Interviewer: The target is a GatB/Yqey domain protein from Acidobacteriaceae.

Target sequence: MSEPGALETLISQQIVTAMKAHDADRTGALRLIKNALKNKSIEKRAPLTQAEGEQTLASMIKQRRDSIEQFSKGNRPDLVAKEQAEIVIIEEFLPKALDEAGLAALVSEALAELEGSLGHKPTQKEIGPAMKAVQGKLQAASLRADGRAVSELVKKALAG

Starting minibinder: MRFRPRAVRRVEDGGSFVLNIELEREDGGRREILRFSFRFPSLADEVRAADFFRNQSRAAAARGDQEAVDLAEALRRALAYAADPFEEVEFE

Co-folded model of the target and the binder:
């Protein structure tokens, strides 16, 4: 288990390395990460846990994906490429994301375990416990998945 | 790009954050220096200012205003290279 503040320390070390390598684009992206983590730490009044830091990074990725959508519609592939490059750097510090097949398998496994615990097949009445079970498995495996995709798969599984 | 960052300075004043940016625009072989001052109501860093300009860029892109996109992106680029809240950053 990582100590609180470990991600912030790693980012600071990575900035020094990128500056010494004269990698301006990487340095800029890392500084944005550092400042986002710092702002969250100030709001909390304490160093971030690993989970809190990763949540901040995931939010940064979502913002950039929203920008990519708008820049694509605005016929700005140069800006799309820039946003995508920043996402790649942010993802270096996040757990590996599951693909659709892997997520479907994980959801199925989580619901099977929930069924064993409940003593009956989960229905839509158990969507809260089902979502909690899936998130728990993702966390335990140090995996990441799109929250909308998780919700859609859980709802679909509970309907059938 | 129609706008080229030339300098950036941010100044913290109590609970406020002021970002002073100089951009260079070339127009028919002439060079024009544009100066901007932005005040943010809380002590902010590059992330808060960067998010502001990113939002302006997205809104401009959504309405098809390519010059506004270029301006907002130039301002965001200037901010990304700020090293210290009390240091000026000059480009090129």
């Amino acid at each position: 288990m990582s100590e609180p503040g470990a991600l912030e320390t790693l980012i600071s070390q990575q900035i020094v390395t990128a500056m010494k390598a004269h990698d301006a684009d990487r340095t800029g992206a890392l500084r944005l990460i550092k400042n986002a983590l710092k702002n969250k730490s100030i709001e909390k009044r304490a160093p971030l846990t690993q989970a809190e830091g990763e949540q901040t990074l995931a939010s940064m990725i979502k913002q950039r994906r929203d920008s990519i959508e708008q820049f694509s519609k605005g016929n700005r592939p140069d800006l799309v490429a820039k946003e995508q490059a920043e996402i790649v750097i942010i993802e270096e510090f996040l757990p590996k994301a599951l693909d659709e097949a892997g997520l479907a398998a994980l959801v199925s496994e989580a619901l099977a375990e929930l069924e064993g615990s409940l003593g009956h097949k989960p229905t839509q009445k158990e969507i809260g416990p089902a979502m909690k079970a899936v998130q728990g498995k993702l966390q335990a495996a140090s995996l990441r998945a799109d929250g909308r995709a998780v919700s859609e798969l859980v709802k679909k599984a509970l309907a059938g | 790009m129609r706008f080229r960052p030339r300098a950036v300075r941010r100044v913290e004043d109590g609970g406020s954050f002021v970002l002073n940016i100089e951009l260079e625009r070339e127009d028919g072989g002439r060079r024009e220096i544009l100066r901007f001052s932005f005040r943010f109501p809380s002590l902010a860093d590059e992330v808060r200012a960067a998010d502001f300009f990113r939002n302006q860029s997205r809104a401009a892109a959504a309405r098809g205003d390519q010059e506004a996109v270029d301006l907002a992106e130039a301002l965001r680029r200037a901010l990304a290279y700020a090293a210290d809240p009390f240091e000026e950053v000059e480009f090129e």

Designer: Every structure here is computed, and every effect reflects how a prediction model scores the interface, so nothing is measured.

Interviewer: The first round changes the binder's D to S at position 45, Q to L at 66 and E to L at 73. What do the old residues touch?

Designer: On the target, D45 grazes N35 and N39, Q66 hydrogen-bonds to R76 and the G74 backbone, and E73 rests on L79 near E83. The variant scores below the starting design, which remains our template, the best so far. No reliable pose emerges. Leucine cannot make Q66's side-chain hydrogen bonds, which may contribute.

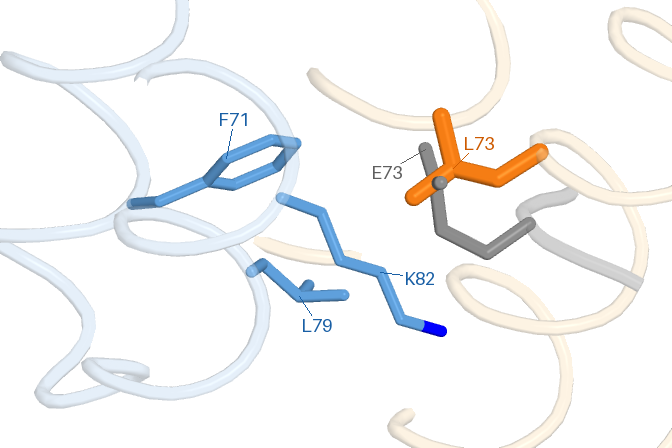
E to L at 73 near target F71, L79 and K82, with the old side chain gray, the new one orange and target residues blue. These views use one predicted model apiece and draw its polar contacts as dashes; the discussion ignores those that don't recur across predictions.

Interviewer: What about E to T at 46, R to Y at 54 and R to N at 58, all in the binder's first helix?

Designer: E46 hydrogen-bonds to target N35. R54 forms salt bridges with target E83 and E86, while R58 lies along target D66, S67 and Q70 and bonds to the Q63 backbone. This scores below the template, with uncertain placement. Asparagine may be too short to replace R58.

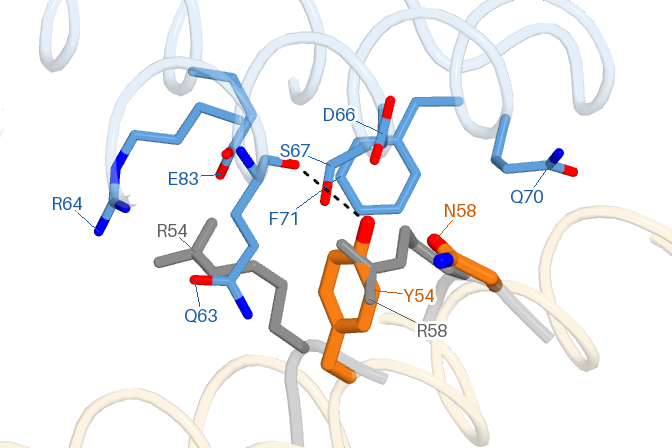
R to Y at 54 and R to N at 58, with target Q63, R64, S67, Q70 and E83.

Interviewer: And V to T at 47, A to Y at 61 and D to Q at 70?

Designer: V47 sits against target N35 and A36, A61 against target F71, and D70 pairs with target R76. The result falls below the template and gives no dependable pose. Crowding by tyrosine or the lost charge pair could be responsible.

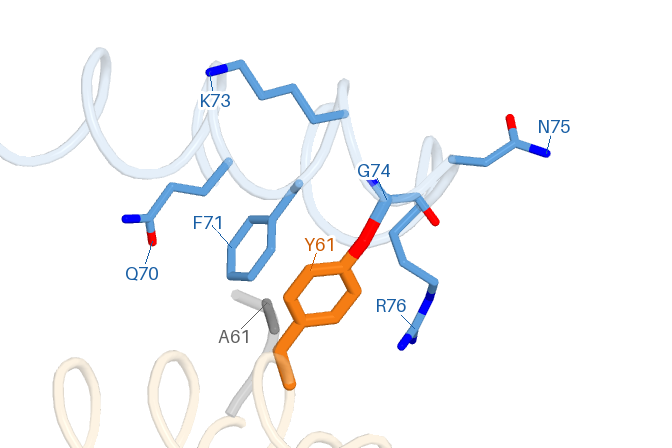
A to Y at 61, with target Q70, F71 and R76.

Interviewer: Next come A to L at 50, S to F at 57 and A to L at 83.

Designer: A50 brushes target L32, S57 meets target F71, and A83, in a loop, brushes target R31. Together the swaps score below the template. The docking is unresolved, but all three add bulk where there may be little room.

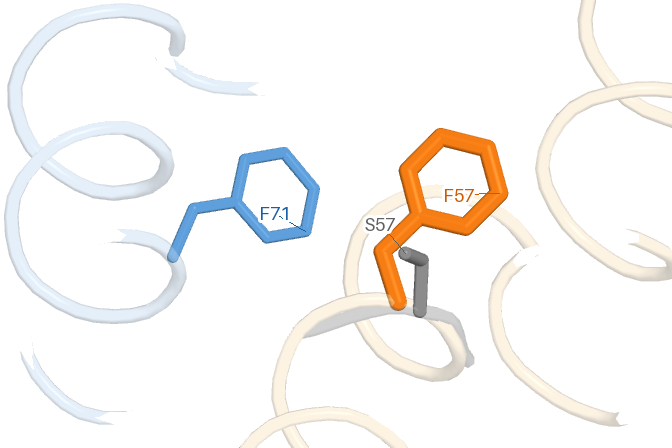
S to F at 57, beside target F71.

Interviewer: How do V to Y at 69 and A to N at 82 fare?

Designer: V69 lightly touches target R76 and L79, as A82 does target R31. The pair scores below the template, and without a trustworthy pose, contacts cannot tell us why.

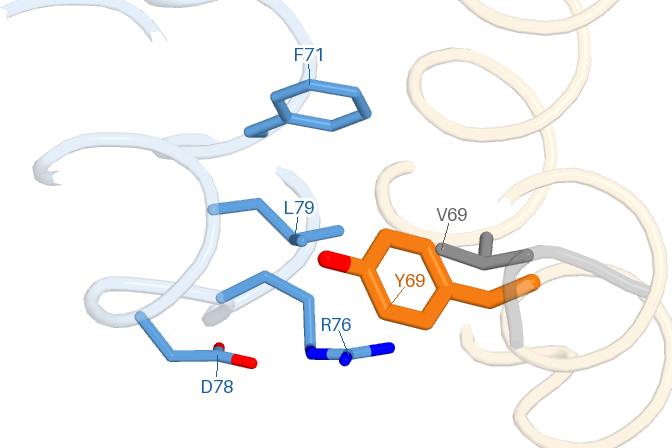
V to Y at 69, laid onto the earlier pose near target F71, R76 and L79.

Interviewer: Take E to I at 46, D to N at 51 and A to E at 83.

Designer: E46 bonds to target N35, while D51 and A83 skim target Q63 and R31, respectively. This scores about level with the template, which stays. Binder E83 gains a salt bridge to target K38 and Y81 meets target R31. However, I46 has no steady partner, V47 leaves target A36, and R54 loses target E86. Gains and losses may cancel.

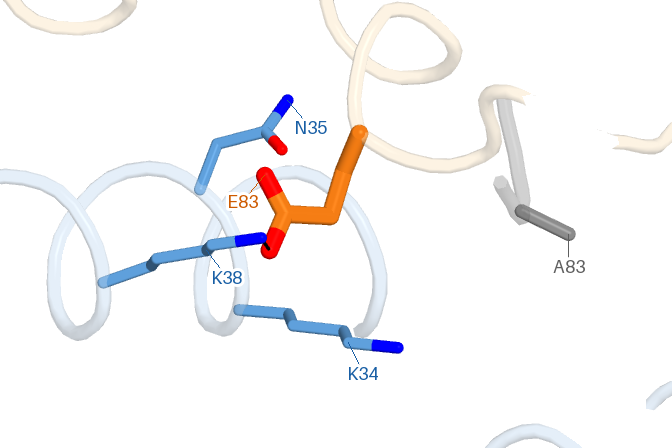
A to E at 83 near target K34, N35 and K38, with the old binder laid onto the new pose.

Interviewer: What happens with A to R at 61, D to Q at 70 and E to L at 73?

Designer: The old residues contact target F71, R76 and L79, respectively. The combination scores below the template and finds no convincing position. Removing an acid and adding arginine near target R76 could be electrostatically unfavorable.

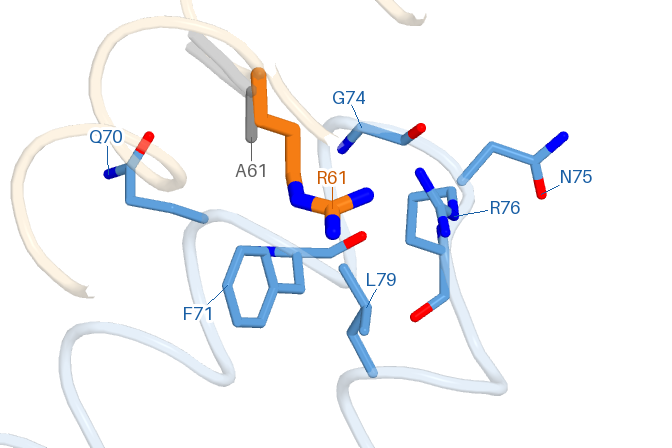
A to R at 61, laid onto the earlier pose near target Q70, F71 and R76.

Interviewer: And D to E at 45 with S to Y at 57?

Designer: D45 is just within reach of target N35 and N39, and S57 lies against target F71. These score below the template, leaving the pose in doubt. Both aromatic swaps at 57 accompany a drop, suggesting a tight space.

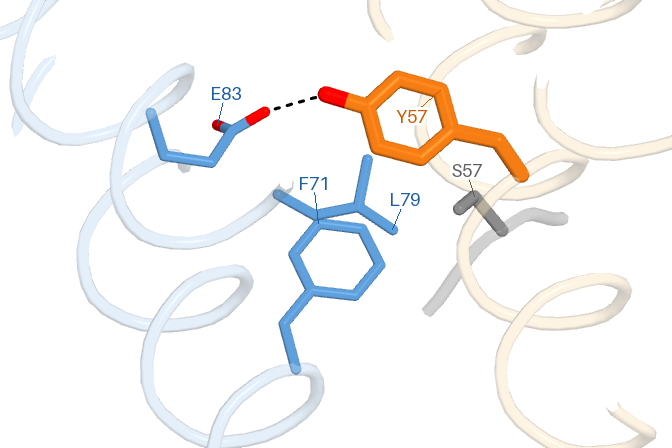
S to Y at 57, with target F71, L79 and E83.

Interviewer: Now E to D at 46, D to V at 51 and D to F at 84.

Designer: E46 has its bond to target N35, D51 grazes target Q63, and loop residue D84 grazes target R31. The score lands below the template's. No credible arrangement is predicted, so the cause stays open.

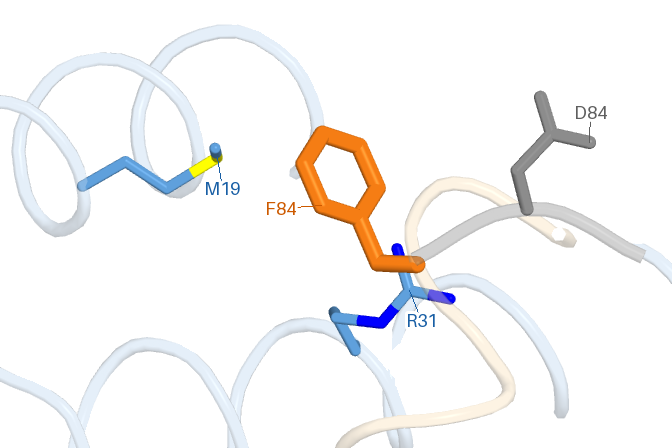
D to F at 84, laid onto the earlier pose near target M19 and R31.

Interviewer: How about E to A at 22, D to E at 45 and V to A at 47?

Designer: E22, on a strand, has no regular partner. D45 skims target N35 and N39, and V47 leans on target N35 and A36. The variant scores roughly even with the template and is not kept. A22 and E45 make no steady contact, and A47 only brushes target N35 and N39. Glutamate at 45 seems tolerated, pointing suspicion at the tyrosine it came with earlier.

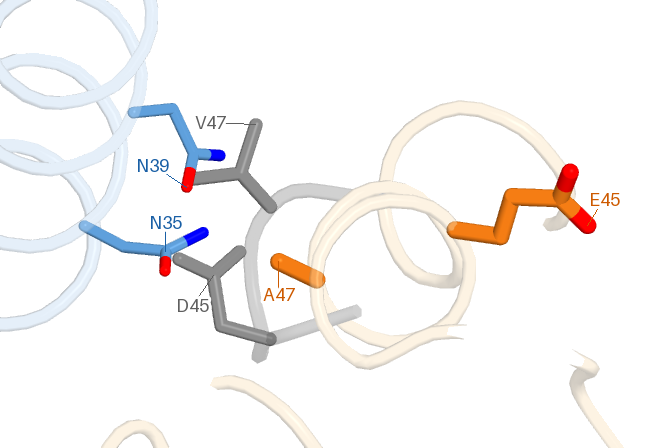
V to A at 47 and D to E at 45 near target N35 and N39, with the old binder laid onto the new pose.

Interviewer: Then R to M at 54, E to D at 73 and Y to Q at 81?

Designer: R54 bridges to target E83 and E86 but presses against the like-charged target R64. E73 lies on target L79, near E83. Y81 touches target A24 and bonds to D25. This scores above the template and replaces it.

M54 nestles against target Q63 and R64, D73 forms a salt bridge with target K82, and Q81 skims target A24, G28 and R31. Binder A61 also reaches target Q70, and binder R77 meets target K82 and pairs with E83. Relieving repulsion beside target R64 plausibly helps, though no swap is isolated.

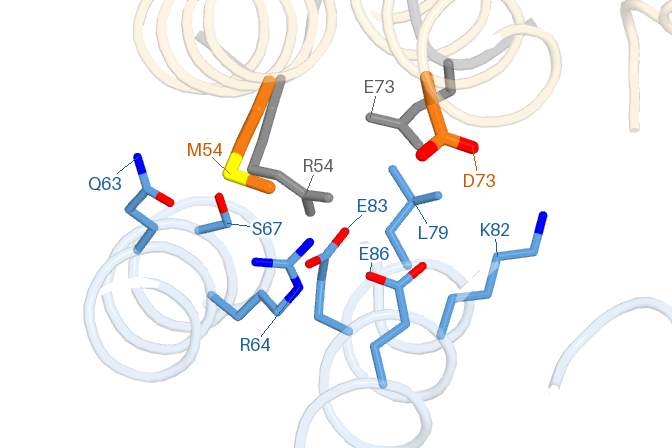
R to M at 54 and E to D at 73, with target Q63, R64, K82 and E83.

Interviewer: What about M to R at 54, R to L at 58 and Q to Y at 81?

Designer: M54 and Q81 have the contacts just described. R58 runs along target D66, S67 and Q70, hydrogen-bonding to S67. The variant scores below the new template. R54 regains target E83 but again neighbors target R64, Y81 returns to target A24, and A61 loses target Q70. L58 touches target S67, Q70 and F71 without hydrogen bonding. Renewed repulsion and the missing bond may both matter.

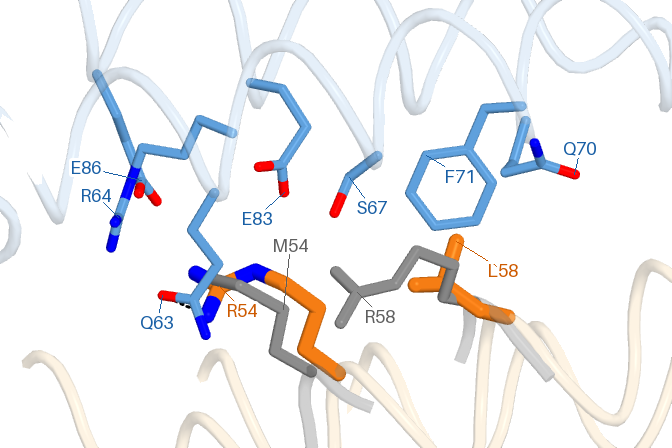
R to L at 58 and M to R at 54, with target Q63, R64, S67, Q70 and F71.

Interviewer: Next are E to K at 46, A to S at 83 and V to L at 89.

Designer: In this template, E46 and the strand residue V89 lack steady partners, while A83 rests against target R31. The trio scores above the template and is carried forward. K46 just reaches target N35, S83 only grazes target R31, and L89 still has no partner. These contacts don't explain the gain.

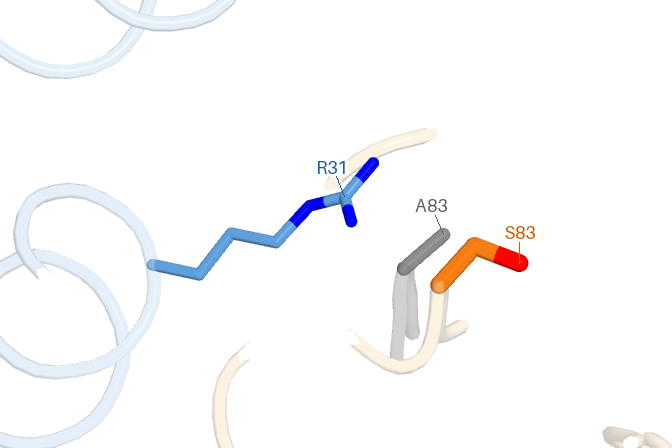
A to S at 83, beside target R31.

Interviewer: And R to K at 58, D to N at 70 and A to G at 80?

Designer: R58 bonds to target S67 and the Q63 backbone, D70 pairs with target R76, and A80 sits on target L32. This scores far below the template. K58 still touches target S67 and Q70 but loses the hydrogen bonds, so charge alone may not substitute for arginine's branched tip. N70 reduces the salt bridge to a hydrogen bond. G80 makes only faint contact and could loosen the second helix.

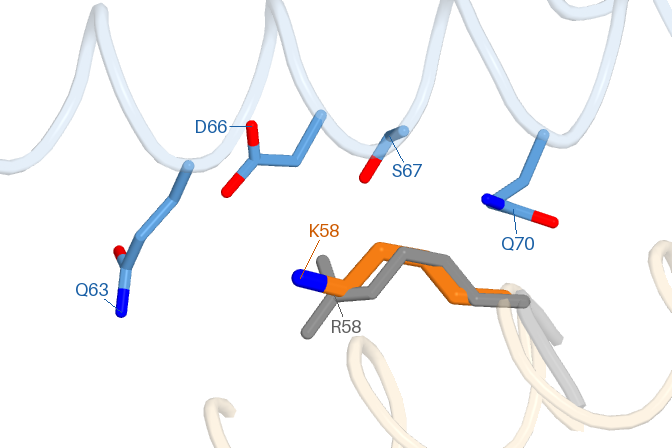
R to K at 58, with target Q63, D66, S67 and Q70.

Interviewer: What follows from L to F at 43, D to N at 70 and F to V at 86?

Designer: L43 lies against target N35, K38 and N39, D70 has its salt bridge, and F86 has no steady target contact. The result is far below the template. F43 loses leucine's contacts, V86 gains none, and N70 again only hydrogen-bonds to target R76. Every variant that neutralizes position 70 drops, suggesting its charge matters, although other swaps always come along.

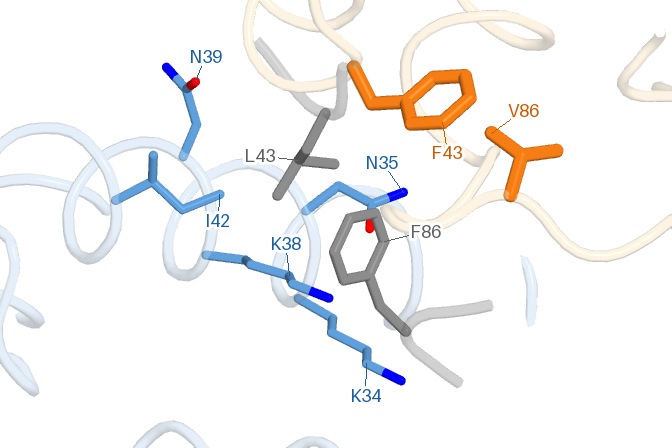
L to F at 43 and F to V at 86, with target N35, K38 and N39.

Interviewer: Consider M to W at 1, A to N at 44 and D to L at 73.

Designer: M1 brushes target K82, A44 brushes target N39, and D73 sits near the like-charged target E83. This set scores far below the template. W1 has no stable contact, and N44 changes little. L73 settles against target F71 and L79, but binder R77 loses target K82 and its salt bridges to E83 and E86. The acid at 73 may help position R77, which would fit the earlier drops with leucine here.

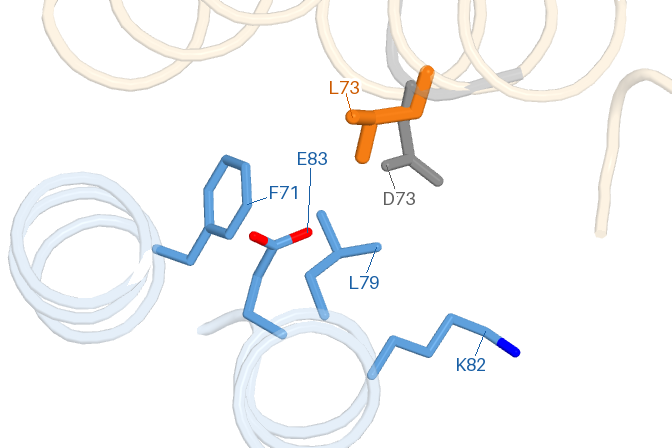
D to L at 73, with target F71, L79, K82 and E83.

Interviewer: How about R to L at 58 with Q to P at 66?

Designer: R58 hydrogen-bonds to target Q63 and S67, and Q66 bonds to and lies against target R76. The pair scores far below the template, with no reliable docking. Neither new side chain can hydrogen-bond, and proline may distort the second helix.

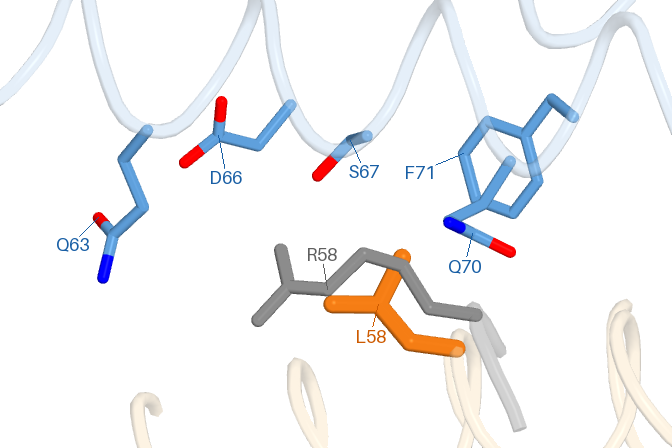
R to L at 58, with target Q63, D66, S67, Q70 and F71.

Interviewer: And V to T at 69 with R to Y at 76?

Designer: V69 skims target F71, R76 and L79. The binder's own R76 bridges to target E83 and E86 but lies close to target R64. This scores above the template and takes its place. T69 keeps the same light contacts, while Y76 hydrogen-bonds to target R64. Binder Q81 now rests on target R31, and the backbones of A82 and S83 bond to target N35 and K38, respectively. Replacing repulsion with a hydrogen bond is a likely reason, though the swaps are untested separately.

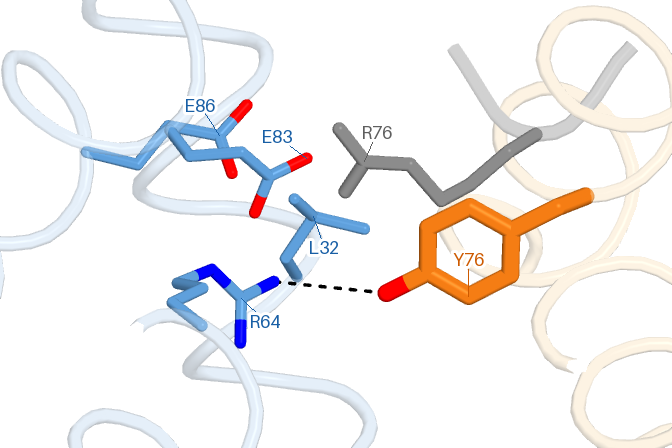
R to Y at 76, with target L32, R64, E83 and E86.

Interviewer: Which design is best overall?

Designer: That one, which scores far above the start with a confidently predicted interface. It carries K46, M54, T69, D73, Y76, Q81, S83 and L89.

Final sequence: MRFRPRAVRRVEDGGSFVLNIELEREDGGRREILRFSFRFPSLADKVRAADFFMNQSRAAAARGDQEATDLADALYRALAQASDPFEELEFE

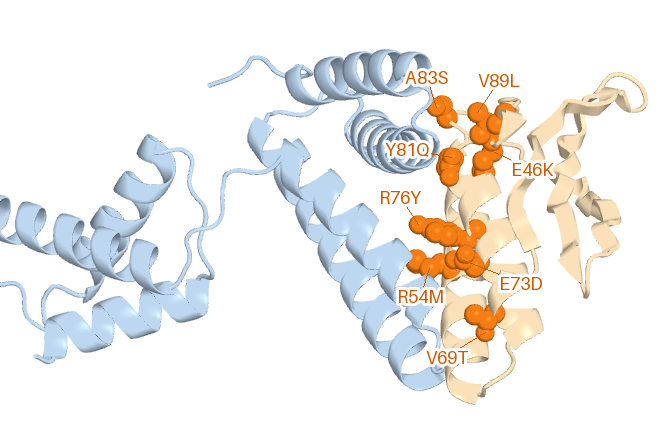
The final complex, with the target pale blue, the binder pale orange and side chains that differ from the start as orange spheres.

Interviewer: What does this target want from a binder?

Designer: The predictions favor arginine at 58, hydrogen-bonding to target Q63 and S67, with glutamine at 66 and aspartate at 70 engaging target R76. Near target R64 they favor neutral side chains, methionine at 54 and tyrosine at 76, leaving binder R77 to pair with target E83 and E86, perhaps aided by aspartate at 73.

Across the interface, binder Q81 lies against target G28, R31 and L32, the backbone from 80 to 83 bonds to target N35 and K38, and binder E87 pairs with target R31.

The predictions disfavor bulk at 57 and 61 beside target F71, leucine at 73, neutralizing 70 and replacing R58. Because the swaps come in groups, each preference remains an inference.